Scientist: What is the starting design, and how does it sit?

Colleague: It is an antibody Fv against histone H1-like protein Hc1 from Bacteroidales. All structures and binding effects here are computed, not measured.

Scientist: So we have the target: MDRRFIAKKEFNLNRFIIYKKKNMNELIAKIKELNEAFMSDAALQIEKGNKAAGTRARKASLELEKLMKEFRKASLEASK

And the starting Fv: VH: EVQLQESGPSLVKPSQTLSLTCSVTGDSKNIRKWSWIRKFPGNKLEYMGYIFQNGRAYYHPSLKSRISITRDTSKNQYYLQLNSVTTEDTATYYCASGVPAVWGAGTTVTVSS VL: DIVLTQSPATLSVTPGDSVSLSCRASQSVFIFLHWYQQKSHESPRLLIKYTFNLESGIPSRFSGSGSGTDFTLSINSVETEDFGMYFCQQDLTPPYTFGGGTKLEIK

Colleague: Numbering is sequential along each chain. Binder residues carry VH or VL; unprefixed residues are the target's. The Fv lies along a helical face, with VL covering N25 to E33 and VH covering E36 to E47.

Scientist: What does VL Y50N do?

Colleague: The tyrosine rests on A29 and hydrogen-bonds to E33. The modelled interface improves, making this the baseline. Asparagine only grazes A29, but VL F32 now reaches it and VL K49 forms a salt bridge with E33. Less bulk may let these neighbours approach.

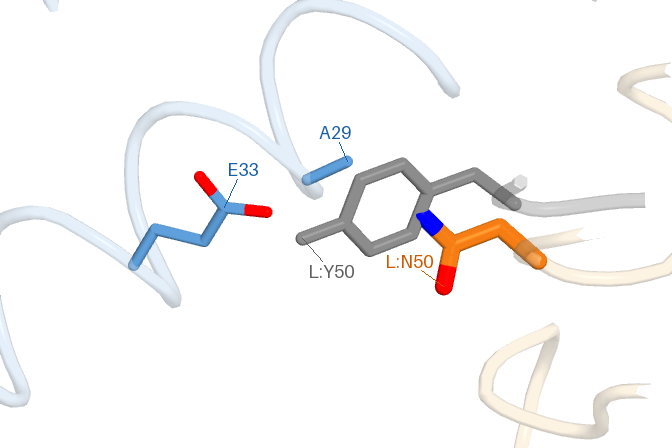
VL Y50N near A29 and E33, with the old side chain gray, the new orange and target residues blue. The close-ups each come from a single predicted structure, whose polar contacts are dashed; the description keeps to bonds found in a majority of the models.

Scientist: And VL K49H, in the framework?

Colleague: This lysine makes that bridge to E33. The swap is predicted to be tolerated, without gain, so the baseline stays. Histidine has no stable contact, suggesting the bridge contributes little.

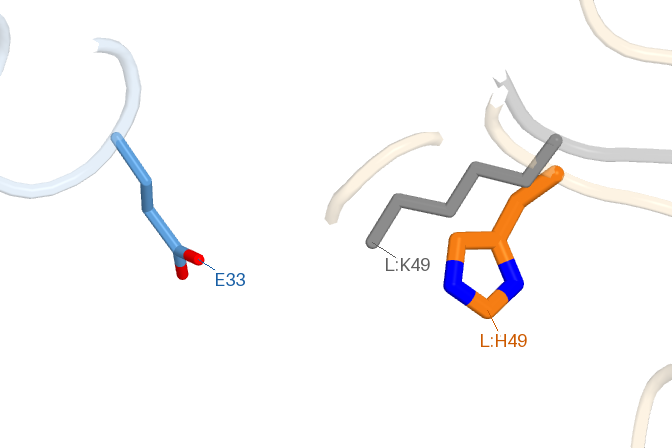
VL K49H beside target E33.

Scientist: What about VL I31K?

Colleague: The isoleucine lies against N25. Lysine is predicted to destabilize the complex severely and is dropped. No reliable pose emerges, though a charge may be costly where a nonpolar group fits.

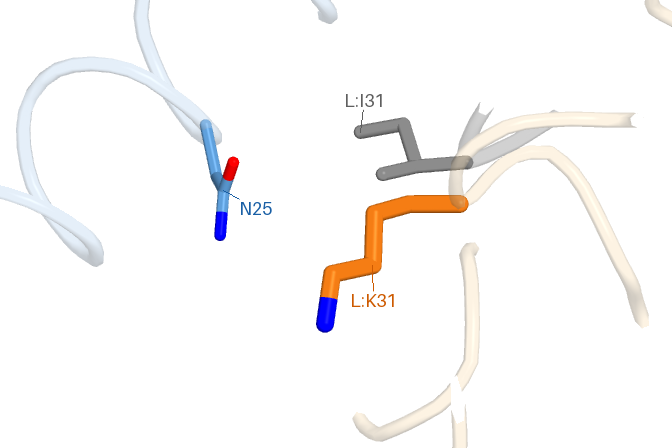
VL I31K beside target N25.

Scientist: How do VH N54R, VH Y58N and VL K49H fare together?

Colleague: VH N54 hydrogen-bonds to S40 and D41 and touches L44, VH Y58 grazes S40, and VL K49 bridges to E33. The modelled interface deteriorates, so the baseline holds. None of the replacements keeps a stable contact. The lost hydrogen bonds are a plausible cause, though this trial cannot isolate them.

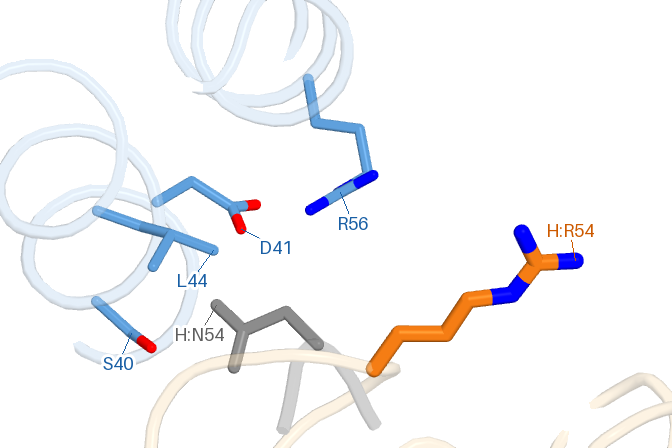
VH N54R with target S40, D41, L44 and R56.

Scientist: And VH Y50M with VL L92V and VL Y96W?

Colleague: VH Y50 has no consistent partner, VL L92 brushes K32, and VL Y96 hydrogen-bonds to E36. The prediction is essentially unchanged, and nothing carries forward. Valine packs against K32, while methionine and tryptophan skim E36. Added packing may offset the lost bond.

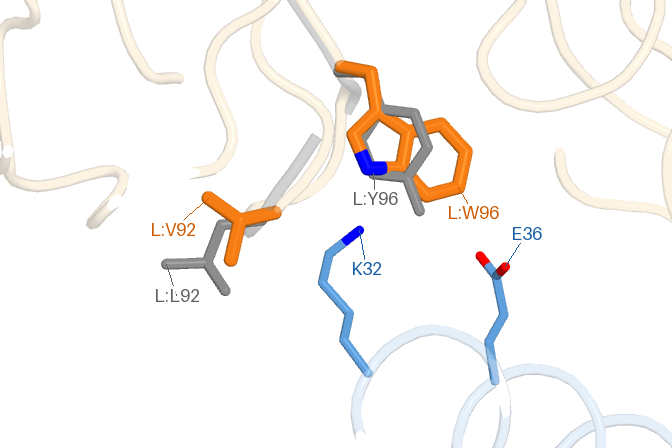
VL L92V and VL Y96W with target K32 and E36.

Scientist: What happens with VH Y58R?

Colleague: The tyrosine just reaches S40. Arginine is predicted to be neutral, leaving the baseline alone. It finds no lasting contact, so this position seems peripheral.

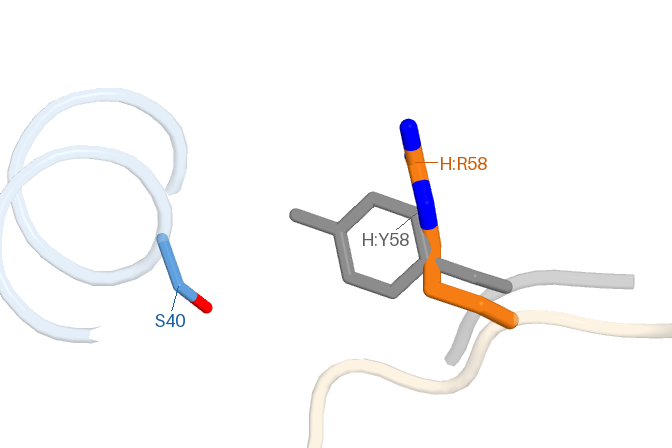
VH Y58R near target S40.

Scientist: And VL D91S?

Colleague: Aspartate holds K32 through a salt bridge and a backbone hydrogen bond. The modelled interface fares about the same, and the swap is not kept. The bridge goes and VL F32 leaves I28, but serine retains the backbone bond, which may matter more than the charge.

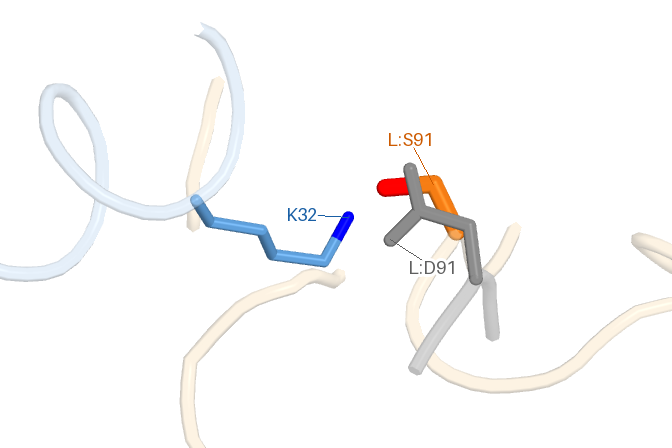
VL D91S beside target K32.

Scientist: What about VH R56Q with VL F32Q?

Colleague: The arginine touches A43 and pairs with E47; the phenylalanine covers I28, A29 and K32. The pair is predicted to be highly damaging and is discarded. There is no trustworthy pose to inspect. Losing the ring's broad nonpolar surface could explain it, but neither swap is tested alone.

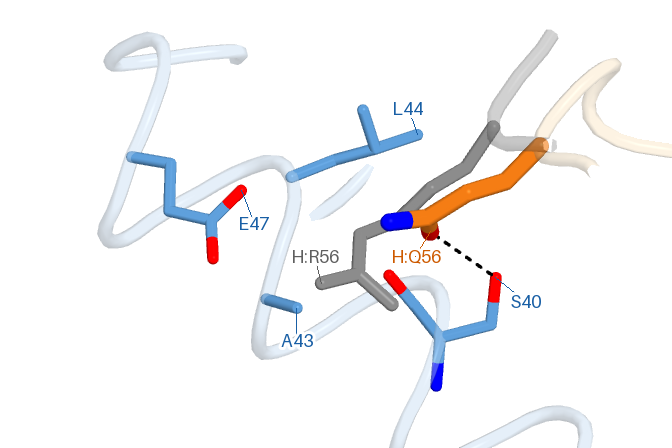
VH R56Q with target S40, A43, L44 and E47.

Scientist: And VL I31H with VL Y96H?

Colleague: These replace packing on N25 and a hydrogen bond to E36, respectively. The modelled interface deteriorates sharply, so the baseline stands. The pose is too uncertain for contacts to explain why, although the result echoes the earlier sensitivity of VL I31.

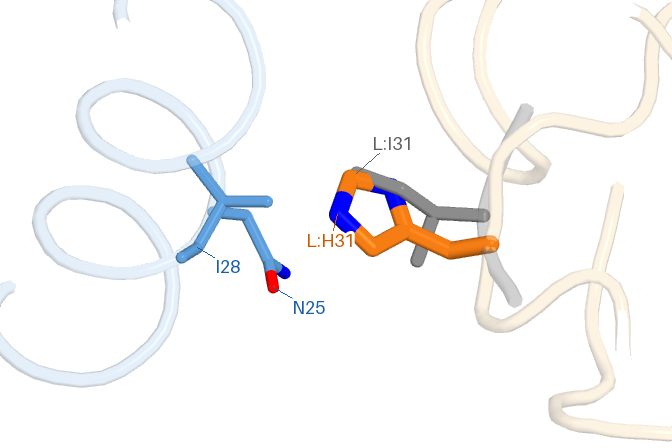
VL I31H near target N25 and I28.

Scientist: What comes of VH R56M, VL F52L and VL T93S?

Colleague: VH R56 contacts A43 and E47, VL F52 grazes N25, and VL T93 has no steady partner. Together the swaps are predicted to stabilize the complex, and they become the baseline. Methionine lies against S40 and L44, leucine against K21 and K22, and serine stays free. VL I31 gains I28, the VL N50 backbone bonds to N25, and VL N53 bonds to the K22 backbone. These gains may outweigh losing the E47 and E33 bridges, though no single swap can take credit.

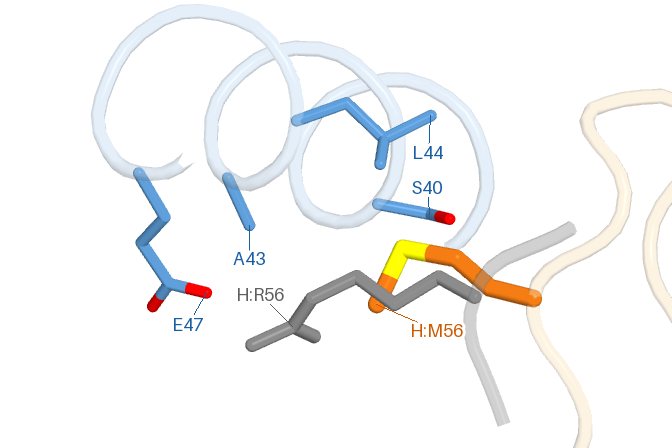
VH R56M with target S40, A43, L44 and E47.

Scientist: How about VL N50G, VL D91L and VL Y96F?

Colleague: The first two positions bond through their backbones to N25 and K32, and the tyrosine now only brushes E36. The combination is predicted to be damaging and is set aside. Both backbone bonds survive, while phenylalanine has no stable contact and VH M56 leaves S40. These small shifts don't clearly explain the decline.

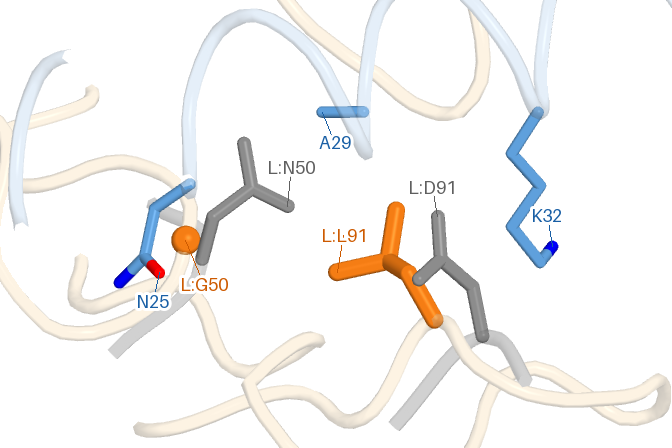
VL N50G and VL D91L with target N25, A29 and K32.

Scientist: And VL I31F?

Colleague: Isoleucine now sits against both N25 and I28. Phenylalanine is predicted to destabilize the complex greatly, so isoleucine stays. The ring touches the same residues, but VL F30 loses I28. Shape seems to matter here, beyond being nonpolar.

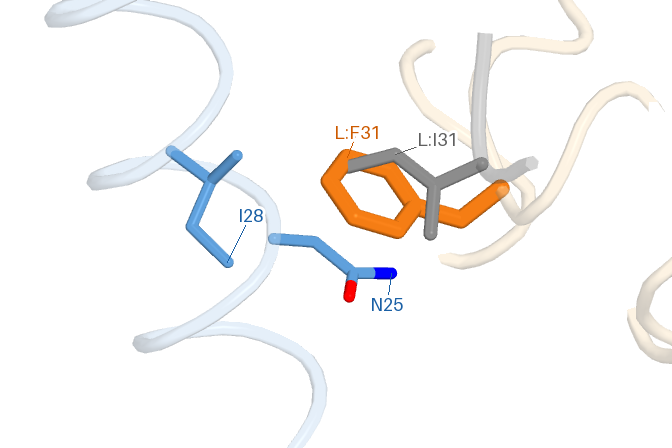
VL I31F with target N25 and I28.

Scientist: What if VH N54S accompanies VL I31F?

Colleague: The asparagine contacts S40, D41 and L44, and the isoleucine N25 and I28. The modelled interface deteriorates, and neither swap is kept. Serine hydrogen-bonds only to S40, the ring again meets N25 and I28, and VH K33 loses its bridge to E36. New VH contacts with target L34, A37 and R56 may explain why the decline is milder than with VL I31F alone.

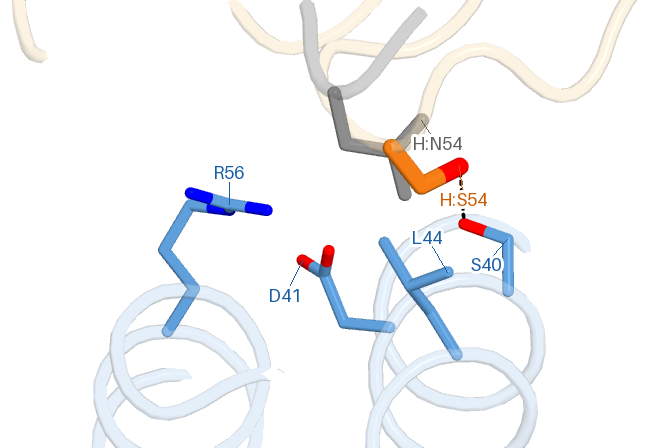
VH N54S with target S40, D41, L44 and R56.

Scientist: What does VL L52T do?

Colleague: Leucine leans on K21 and K22. The swap is predicted to be damaging, so leucine remains. Threonine makes no lasting contact, VL I31 loses I28, and VL N50 loses its bond to N25. Threonine is probably too short to reach the lysines' hydrocarbon stems.

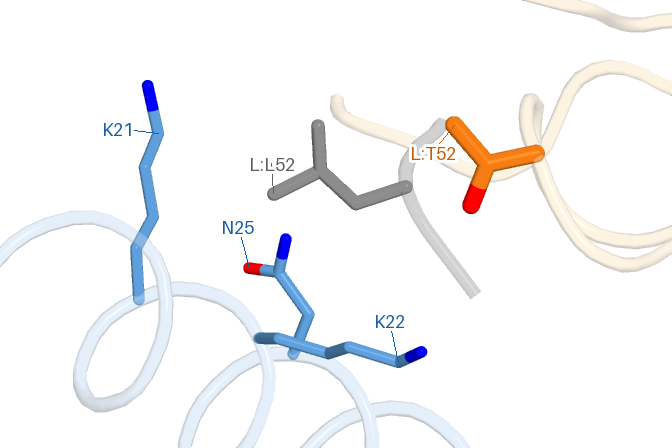
VL L52T with target K21, K22 and N25.

Scientist: And VH F52L with VH Q53N?

Colleague: Phenylalanine covers E36 and S40, while glutamine has no regular partner. The pair is predicted to be advantageous and becomes the baseline. Leucine keeps only E36, and asparagine stays free. VH Y50 now packs against E36 and hydrogen-bonds to it, and VH R32 meets E33. The smaller leucine may make room, though the swaps are not separated.

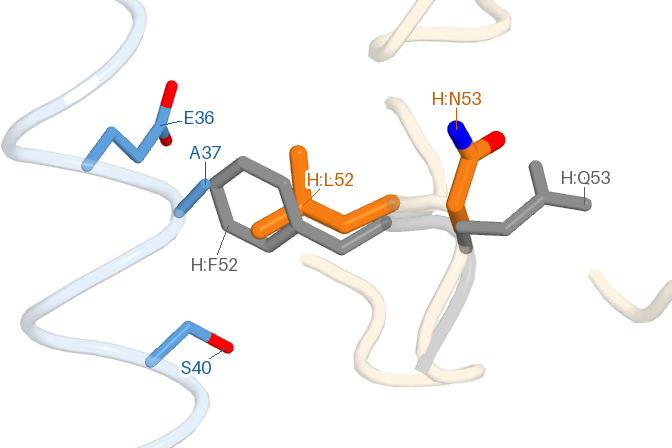
VH F52L and VH Q53N with target E36, A37 and S40.

Scientist: What about VL N50W, VL L52Q and VL N53D?

Colleague: The asparagines bond to N25 and K22, and leucine rests on K21 and K22. The modelled interface deteriorates badly, and the baseline is retained. Tryptophan meets E26 and A29, glutamine only skims I18, K22 and N25, and aspartate bridges to K22, while VL D91 loses its bridge to K32. Added bulk and lost leucine packing may both contribute.

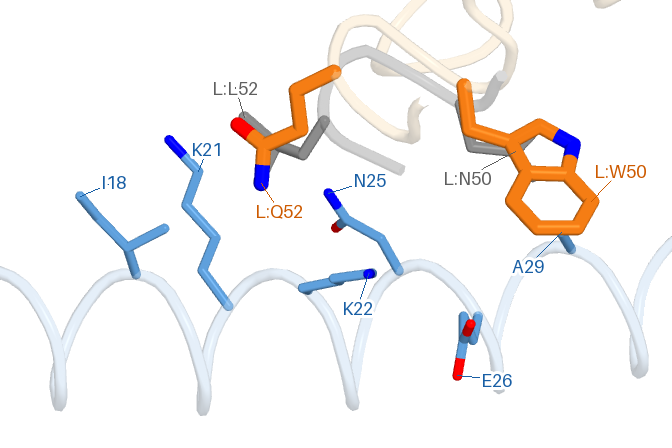
VL N50W and VL L52Q with target I18, K21, K22, N25, E26 and A29.

Scientist: Which design is best overall?

Colleague: The one carrying VH F52L, VH Q53N, VH R56M, VL Y50N, VL F52L and VL T93S. Its interface is confidently modelled and predicted to be far better than the start.

Its sequence is: VH: EVQLQESGPSLVKPSQTLSLTCSVTGDSKNIRKWSWIRKFPGNKLEYMGYILNNGMAYYHPSLKSRISITRDTSKNQYYLQLNSVTTEDTATYYCASGVPAVWGAGTTVTVSS VL: DIVLTQSPATLSVTPGDSVSLSCRASQSVFIFLHWYQQKSHESPRLLIKNTLNLESGIPSRFSGSGSGTDFTLSINSVETEDFGMYFCQQDLSPPYTFGGGTKLEIK

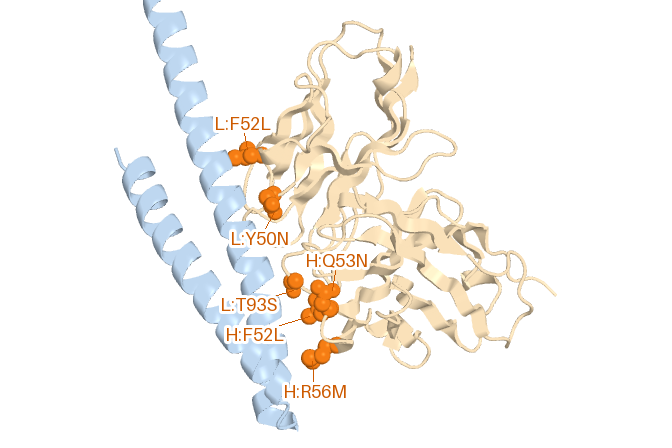
The final complex, with the target pale blue, the binder pale orange and changed side chains as orange spheres.

Scientist: So what does this target want?

Colleague: The predictions favor moderately sized side chains fitted closely along the helix. In VL, that means leucine at 52 against K21 and K22, isoleucine at 31 against N25 and I28, phenylalanines at 30 and 32, a compact asparagine at 50, and a backbone bond from 91 to K32. In VH, they favor lysine 33, tyrosine 50 and leucine 52 around E36, asparagine 54 bonding to S40 and D41, and methionine 56 against L44.

They disfavor lysine or a ring at VL 31, threonine at VL 52, and probably bulky aromatics at VL 50. Several salt bridges appear dispensable, so the predictions argue against trading close packing for a charge pair.